Nanobody design against a Pirellulaceae carboxypeptidase regulatory-like domain

The target was a carboxypeptidase regulatory-like domain-containing protein from the bacterial family Pirellulaceae, possibly just one domain of it. The site was a face of beta strands, rich in valine and threonine, bordered by loops and a little helix.

Target sequence: MGTIFSRTAALAAVIGCLGLMGCQGEPTLPTEYVEGVVTLDGSPVEGASVTFVPVDMTTGISAVGTTDANGVYKLTATQGVDDKMPAPEAGAMPGDYVVTIRKVEAADYVSREEAEAQGIKPTEYAPGQEPKPKYIVPKKYLNPSSTDLKVTVKEGKNDIPFDLKSK

Starting nanobody (VHH, 119 residues): EVQLVESGGGVVQPGGSLRLSCAASGSISNPAITAWYRQAPGKQRELVALILNGGWTNSADSVKGRFTISRVNAKDTVYLQMNSLRPEDTALYYCYMVGFRGLPVVQYWGQGTLVTVSS

Structure prediction before any mutation:
């Protein structure tokens, strides 16, 4: 039982992955799987928004994810081919990214400026009693211009943790 | 079902201005990405400008300094202010948003609003 056909067929089933051609009846982005854990001062951060912003915005595609109860995020690219989205959690294009991470507990109120724009009565608070958003993840990680998180997505599976610091 | 509705397109002379608006028909809580795309006849759809959920904005080099994206959070409304318009800005302009519904990424596209720049 050492026929070349048997080994070629097994190798073709593995290498050829004819299922790839059969499973890809339409073009898809060549994304690579990306996951990781977000921690803040060593503790997992649940419900954070993670955005991979390509360094070259003219040719790159952003990818996004949210962290689960264990702080795990998985990326989905934000654009597909011919308006067809990538499969959920199919990852990001290989390349260089600046990473933003956002988790904010906002007070439930309408600011004075927003209330006036909408023609509704603003909520008044005593001085120093105005609700302010609480940035669970520090603001420095919020925008591409302030974050120091830079990563490269490589071919193959990517495990990219973010160990954030409150100070 | 949430739908994005663009408005503000039209015909304008070179050097003119237009302001596009995009409103969601329902609630999309703090989209991770909000953007304007455009597609000119015979060309691929291209990113024009985007705004991230943290308020950071960026524009394509071809429109930088002329187009400004902005958002009014209380209205879930996004604007594209287009100044110093050129004939090459003629395109169908689409609003685009990426949000989360729990863990799954959800995308929303508008049907587009036509901008024509001609003398």
């Amino acid at each position: 039982m050492g026929t070349i056909f048997s080994r070629t067929a097994a190798l073709a089933a593995v290498i050829g992955c004819l299922g790839l051609m059969g499973c890809q009846g339409e073009p898809t982005l060549p994304t690579e799987y990306v996951e990781g854990v977000v921690t803040l001062d060593g503790s997992p951060v649940e419900g954070a928004s993670v955005t991979f912003v390509p360094v070259d915005m003219t040719t790159g595609i952003s990818a996004v994810g949210t962290t689960d109860a264990n702080g795990v995020y998985k990326l989905t690219a934000t654009q597909g081919v011919d308006d067809k989205m990538p499969a959920p959690e199919a990852g990001a294009m290989p390349g260089d990214y600046v990473v933003t991470i956002r988790k904010v507990e906002a007070a439930d109120y309408v600011s004075r400026e927003e209330a006036e724009a909408q023609g509704i009565k603003p909520t008044e608070y005593a001085p120093g009693q105005e609700p302010k958003p609480k940035y669970i993840v520090p603001k420095k990680y919020l925008n591409p211009s302030s974050t120091d998180l830079k990563v490269t997505v490589k071919e193959g599976k990517n495990d990219i943790p973010f160990d954030l610091k409150s100070k | 079902e949430v739908q994005l509705v663009e408005s503000g397109g039209g015909v304008v002379q070179p050097g003119g201005s237009l302001r596009l608006s995009c409103a969601a028909s329902g609630s999309i809580s703090n989209p991770a990405i909000t953007a304007w795309y455009r597609q000119a006849p015979g060309k691929q759809r291209e990113l024009v400008a985007l705004i991230l959920n943290g308020g950071w904005t960026n524009s394509a080099d071809s429109v930088k300094g002329r187009f400004t994206i902005s958002r009014v959070n209380a209205k879930d409304t996004v604007y594209l202010q287009m100044n110093s318009l050129r004939p090459e800005d003629t395109a169908l302009y689409y609003c685009y948003m990426v949000g989360f519904r729990g863990l799954p990424v959800v995308q929303y596209w508008g049907q587009g609003t036509l901008v024509t720049v001609s003398s």

All structures here were modelled, so every effect on binding is a prediction and not a measurement. Residues are numbered sequentially along each chain, without an antibody numbering scheme. Mutations were all in the nanobody, and each candidate was built on and compared with the incumbent, the best design up to that point.

At the start, the nanobody's CDR3 lay across target Val64, Thr66, Thr76 and Thr78. CDR2 reached target Ser49, Met57, Arg102, Asn143 and Pro144, while framework Arg45 formed a salt bridge with target Asp83.

1. Asn30Tyr/Gly54Met/Gly102Val made the modelled interface deteriorate sharply. The original residues had only grazed the target: Asn30 at target Arg102, Gly54 at target Arg102, Leu142 and Asn143, and Gly102 at target Thr66. The candidate could not be placed reliably. Added bulk or the loss of flexible glycines may have been responsible, but no single mutation could be blamed.

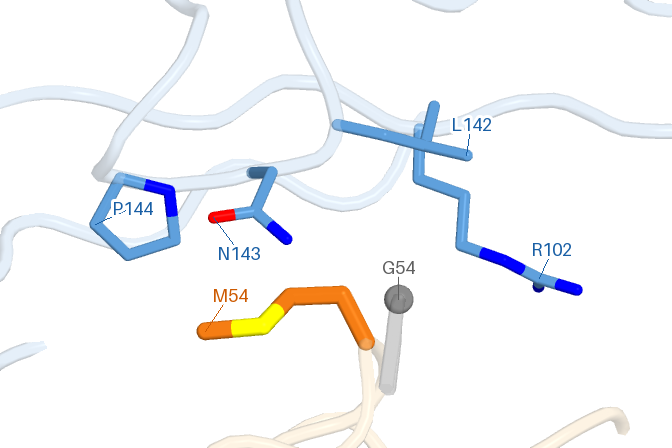
Gly54Met near target Arg102, Leu142, Asn143 and Pro144, with the old side chain gray, the new one orange and target residues blue. Throughout, dashed lines are the polar contacts of just the one model drawn; some don't hold up in repeat predictions, and the text doesn't count them.

2. With Ala32Ile/Gly54Tyr/Tyr96Arg, the modelled interface deteriorated severely. Tyr96 in CDR3 had rested against target Thr78 and hydrogen-bonded to its backbone, whereas Ala32 and Gly54 had made only glancing contact. No dependable binding position emerged. Losing the tyrosine and crowding the two small positions were both plausible causes.

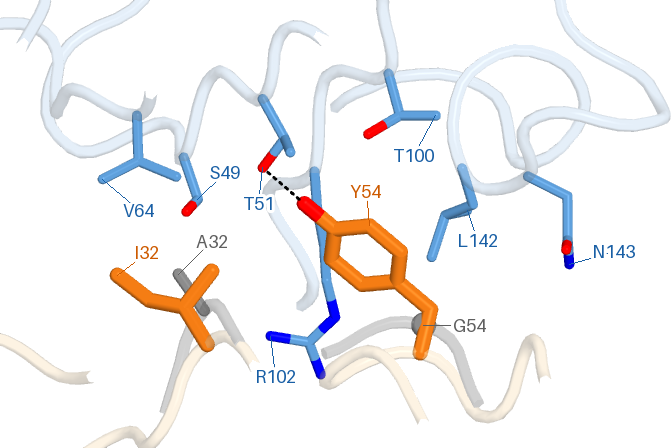
Gly54Tyr and Ala32Ile with target Ser49, Val64, Arg102, Leu142 and Asn143.

3. Val105Leu brought a large deterioration in the modelled interface. Val105 in CDR3 had touched target Val64 and Thr76, but leucine kept only Val64. Nanobody Leu103 also left target Thr66 and Asp68, and Asn53 lost its hydrogen bond to target Ser49. In this setting, the longer side chain seemed to unsettle its surroundings.

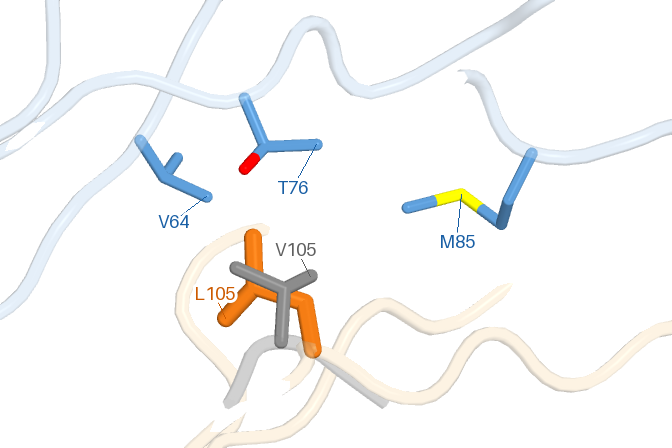
Val105Leu with target Val64, Thr76 and Met85.

4. After Asn30Trp/Leu52Trp/Tyr96Asn, the modelled interface deteriorated greatly. Leu52 in CDR2 had lain against target Pro144, Tyr96 had held target Thr78, and Asn30 had been marginal. The complex became too uncertain to assign new contacts. Tryptophan may have been too large at position 52, and asparagine too short at 96.

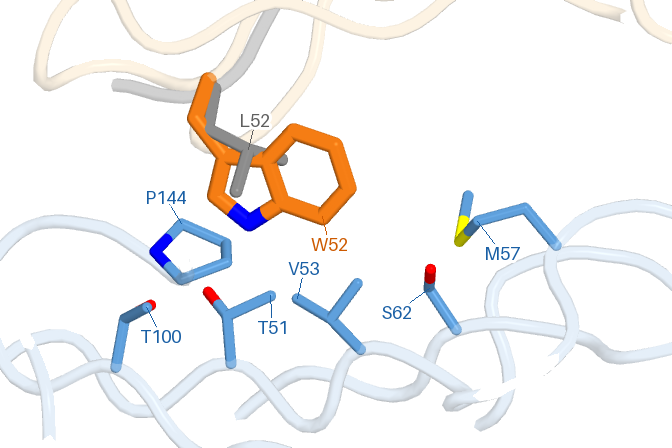
Leu52Trp, laid onto the incumbent's pose, with target Thr51, Val53, Thr100 and Pro144.

5. Asn53Phe alone caused a steep deterioration of the modelled interface. Asn53 in CDR2 had hydrogen-bonded to target Ser49 and lain against target Arg102, with a backbone hydrogen bond there too. With phenylalanine, no convincing arrangement was found. This polar patch probably suited a polar side chain better than a bulky hydrocarbon ring.

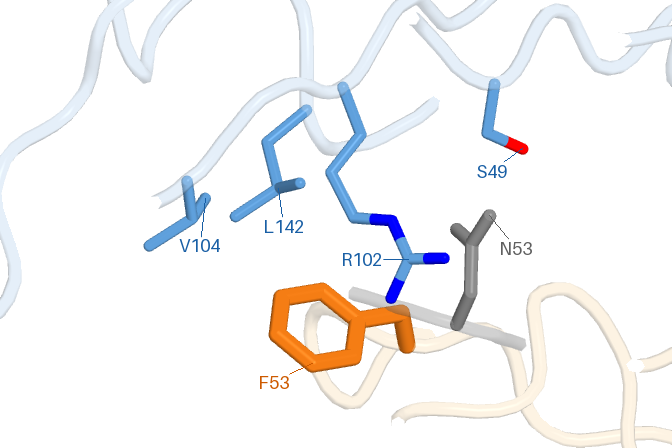
Asn53Phe with target Ser49, Arg102 and Leu142.

6. Under Phe100His, the modelled interface deteriorated heavily. Phe100 in CDR3 had covered target Val64, Gly65 and Thr66, and the histidine variant had no reliable placement. Glycine leaves a flat spot on a strand, which a broad nonpolar ring can cover well. Histidine was presumably too small or too polar for that role.

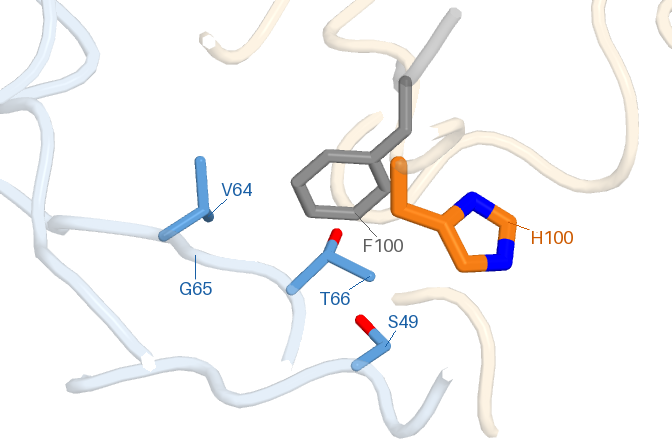
Phe100His with target Ser49, Val64, Gly65 and Thr66.

7. Asn30Tyr/Leu50Pro/Phe100Leu led the modelled interface to deteriorate. Leu100 reached only target Val64, Tyr30 made no lasting contact, and Pro50 still touched target Met57. The nanobody shifted: Leu103 left target Thr66 and Asp68, Leu47 met target Met57, and Gln107 hydrogen-bonded to the backbone of target Asp83. The gains apparently did not offset the lost CDR3 coverage or any strain from proline.

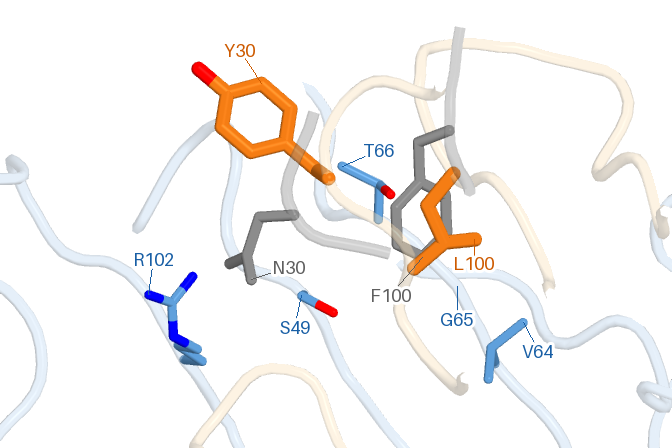
Phe100Leu and Asn30Tyr with target Val64, Gly65, Thr66 and Arg102.

8. Val105Ser produced a major deterioration in the modelled interface. Valine had sat against target Val64 and Thr76, whereas the serine variant could not be positioned with confidence. Both target residues offer methyl groups, so a small polar side chain probably gave up useful hydrophobic packing.

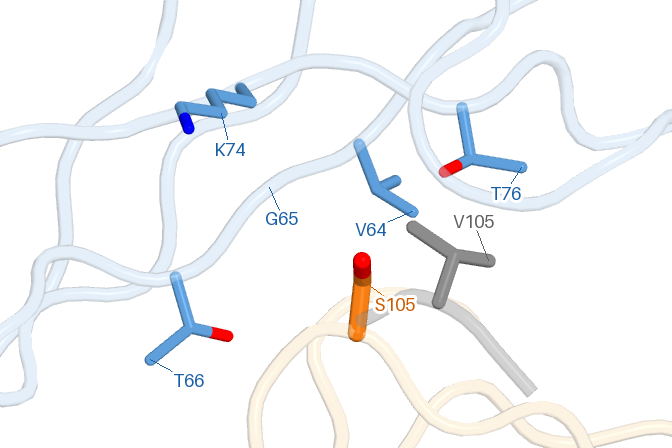
Val105Ser with target Val64, Thr66 and Thr76.

9. Leu50Met left the modelled interface essentially unchanged, and the starting design remained the incumbent. Methionine lay against target Met57, just as leucine had. This CDR2 position seemed to accept either hydrophobic side chain.

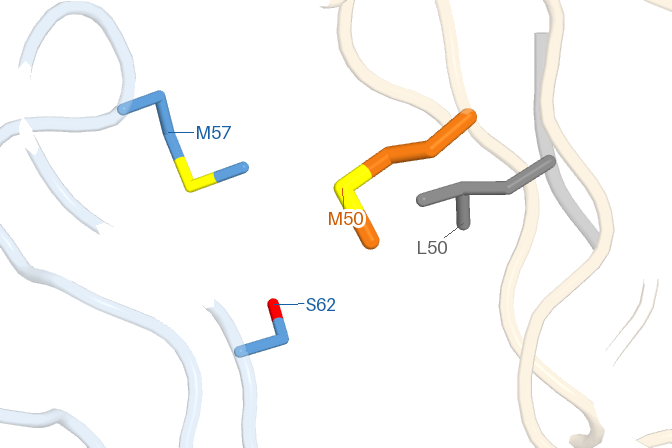
Leu50Met with target Met57 and Ser62.

10. With Gln107Gly, the modelled interface improved, and the candidate became the incumbent. Gln107 in CDR3 had pressed against target Met85, which glycine hardly reached. However, framework Trp109 gained contact with target Asp83. Removing the side chain may have let the neighbouring framework settle closer.

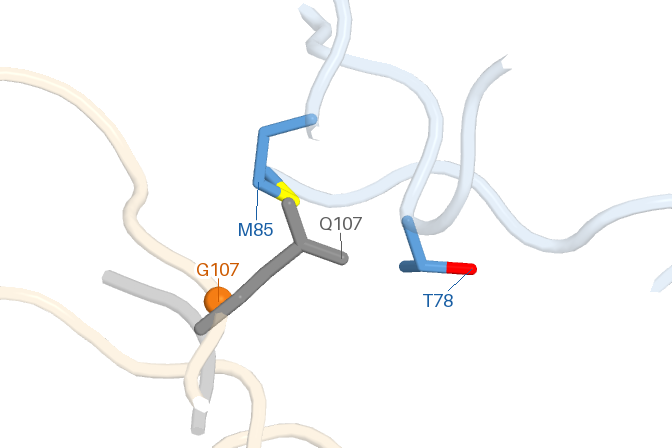
Gln107Gly with target Thr78 and Met85.

11. Ile33Leu/Gly55Ile/Phe100Leu made the modelled interface deteriorate markedly. Leu33 in CDR1 kept target Thr78 but lost Val64, and Leu100 only brushed the strand that phenylalanine had covered. Ile55 gained target Leu142, Leu52 moved from target Pro144 to Val53, and Asn53 traded its hydrogen bond with target Ser49 for one with Thr100. Thinner packing around target Val64 was a plausible cost, though the mutations were not separated.

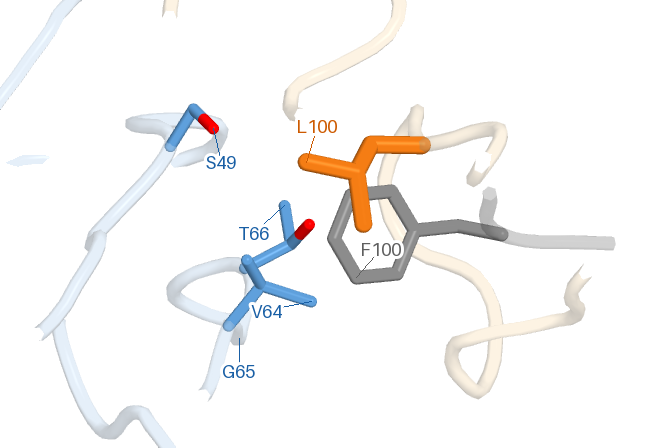
Phe100Leu with target Ser49, Val64, Gly65 and Thr66.

12. Gly54Arg/Gly55Pro/Val98Leu resulted in a severe deterioration of the modelled interface. The two CDR2 glycines had skimmed the target around its Asn143, and nanobody Val98 had rested on target Thr78. No trustworthy complex was obtained. The glycines may have allowed a turn that other residues, especially proline, could not adopt.

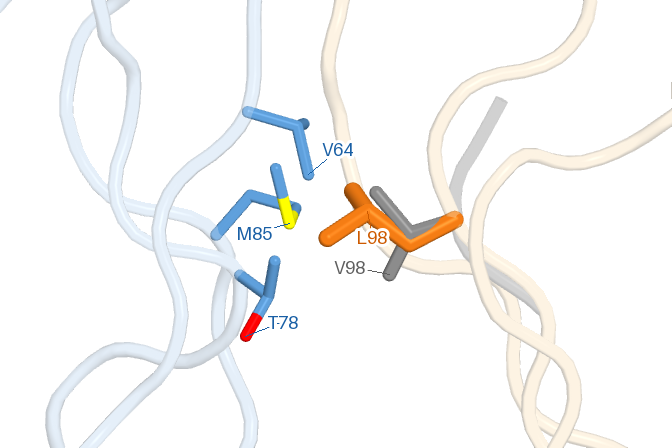
Val98Leu, laid onto the incumbent's pose, with target Val64, Thr78 and Met85.

13. When Val105Leu was tried on the incumbent carrying Gly107, the modelled interface deteriorated. Valine here had touched target Val64, Thr76 and Met85, and leucine again retained only Val64. Nanobody Phe100 picked up target Ser49, apparently too little compensation. In this background, leucine seemed unable to take over valine's seat.

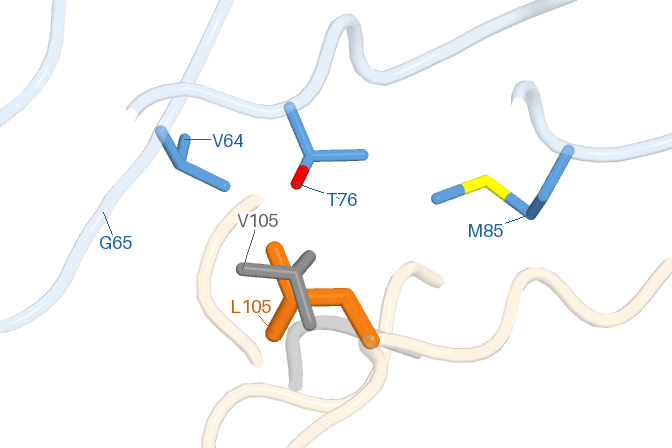
Val105Leu with target Val64, Gly65, Thr76 and Met85.

14. Following Gly55Pro/Asn58Pro/Val98Phe, the modelled interface deteriorated drastically. Gly55 and Asn58 had lightly touched target Asn143 and Met57 respectively, while nanobody Val98 had contacted target Thr78. The new placement was unreliable. Two prolines could have distorted CDR2, or phenylalanine could have overfilled the space beside that threonine.

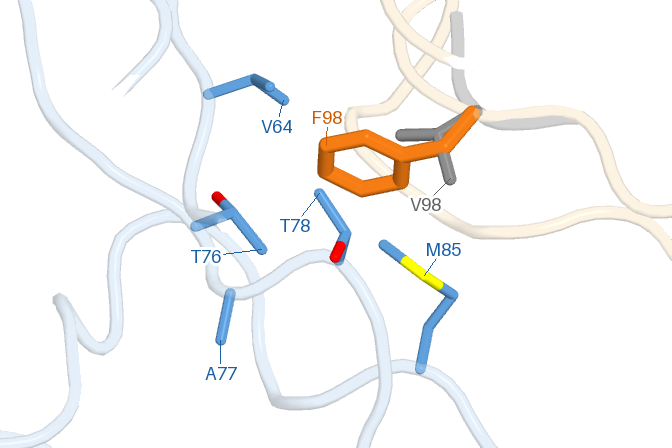
Val98Phe, laid onto the incumbent's pose, with target Val64, Thr76, Thr78 and Met85.

15. Asn53Glu/Pro104Arg/Val105Leu improved the modelled interface, and all three were carried forward. Glu53 replaced asparagine's hydrogen bonds with a salt bridge to target Arg102, and Arg104 lay on target Pro88 as proline had. Leu105 now kept target Val64, Thr76 and Met85 and added Thr78, although nanobody Phe100 lost target Thr66. Since leucine alone had twice been unfavourable, its fit probably depended on the accompanying mutations. Removing Pro104 may have freed the loop, but neither that nor the salt bridge was tested separately.

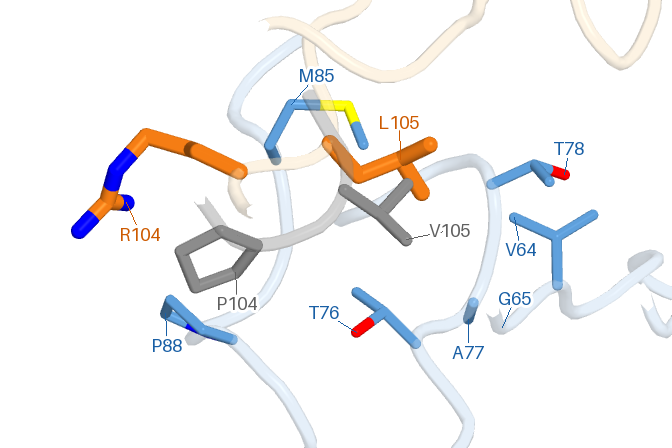
Val105Leu and Pro104Arg with target Val64, Thr76, Thr78, Met85 and Pro88.

16. Pro31Phe/Gly99Arg/Leu103Gly gave an improvement in the modelled interface and became the incumbent. None of these positions had persistent target contact before or after, so direct contacts did not explain the result. Elsewhere, nanobody Ile33 moved from target Thr78 to Val64, and Leu52 from target Pro144 to Thr51 and Val53. Altered CDR1 and CDR3 shapes may have reseated the nanobody.

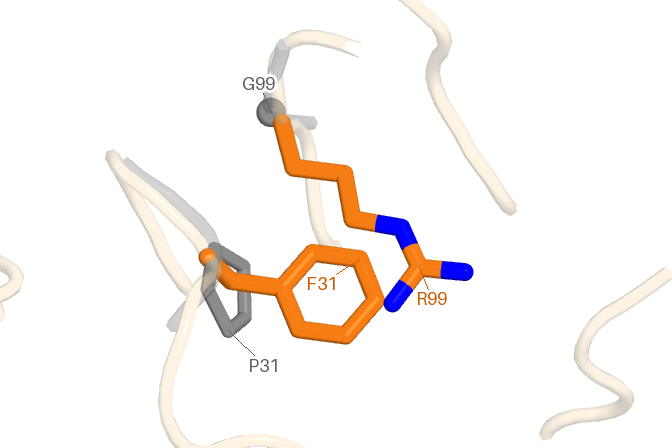
Pro31Phe and Gly99Arg, with no target residue close enough to be drawn.

17. On introducing Leu50Pro/Asn58Asp/Ser59His, the modelled interface deteriorated substantially. Pro50 still touched target Met57, but Asp58 lost the contact asparagine had made with it, and His59 had no stable partner. Nanobody Leu52 returned to target Pro144, and Ile33 left target Val64. A charge beside the target's methionine, or proline at the base of CDR2, may have undone the previous seating.

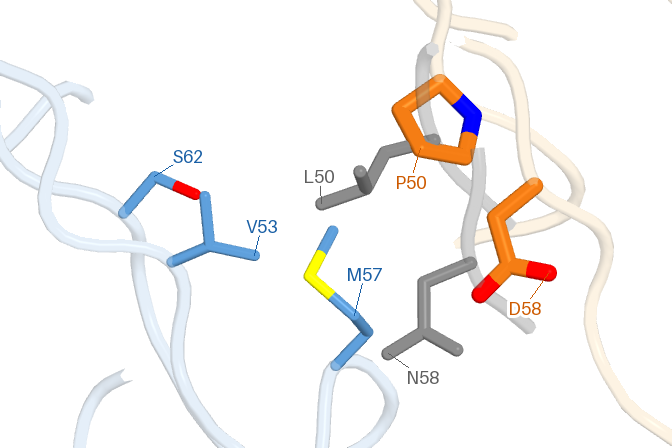
Leu50Pro and Asn58Asp with target Val53, Met57 and Ser62.

18. Tyr96Ile caused the modelled interface to deteriorate sharply. Tyrosine had hydrogen-bonded to the backbone of target Thr78 and rested on target Gln79, which isoleucine scarcely reached. The nanobody shifted, with Leu52 leaving target Thr51 and Val53 for Pro144, and Glu53 losing its packing against target Arg102. Nanobody Val98 gained target Met85. Tyrosine's reach and hydroxyl group probably helped hold the whole orientation.

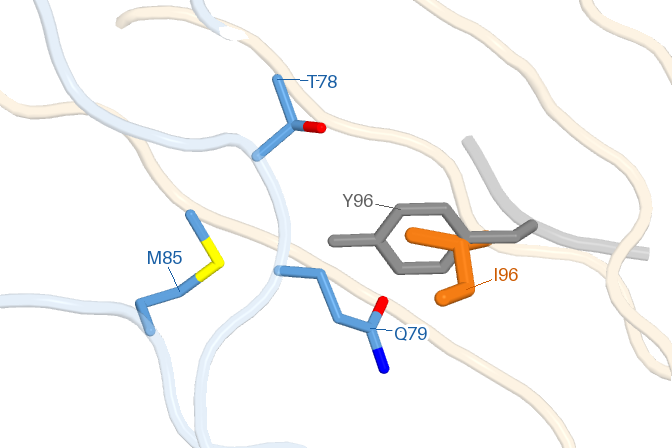
Tyr96Ile with target Thr78, Gln79 and Met85.

Candidate 16 was the best design overall, carrying Pro31Phe/Asn53Glu/Gly99Arg/Leu103Gly/Pro104Arg/Val105Leu/Gln107Gly. Its modelled interface was confidently predicted and greatly improved over the start.

Final nanobody: EVQLVESGGGVVQPGGSLRLSCAASGSISNFAITAWYRQAPGKQRELVALILEGGWTNSADSVKGRFTISRVNAKDTVYLQMNSLRPEDTALYYCYMVRFRGGRLVGYWGQGTLVTVSS

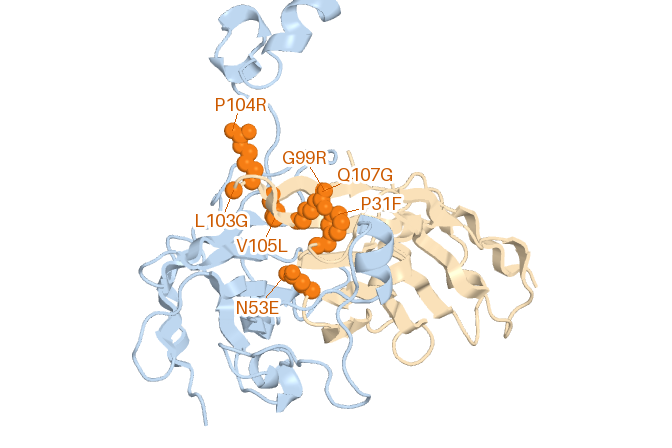
The final complex, with the target pale blue, the nanobody pale orange and side chains that differ from the start as orange spheres.

The predictions favoured nonpolar cover over the target's strands, with polar anchors on either side. Nanobody Phe100 supplied a flat ring over target Val64 and Gly65, with Ile33 alongside. Position 105 needed an aliphatic side chain against target Val64 and Thr76: valine in the original loop, and leucine only in company with Glu53 and Arg104. In CDR2, Leu52 and Trp56 covered the area around target Val53, and either leucine or methionine at 50 suited target Met57.

The favoured anchors were Tyr96 at target Thr78 and Gln79, a polar residue at 53 facing target Arg102 (finally glutamate), and Arg45 paired with target Asp83. Glycine was preferred to glutamine at 107, and framework Tyr37 and Trp109 met target Gln79 in the final model.

The clearest changes to avoid were phenylalanine at 53, isoleucine at 96, histidine at 100 and serine at 105, each predicted to be damaging alone. The predictions also leaned against replacing Gly54 or Gly55, putting proline in CDR2, enlarging nanobody Val98 and using leucine at 100, although these were seen only in combination with other mutations.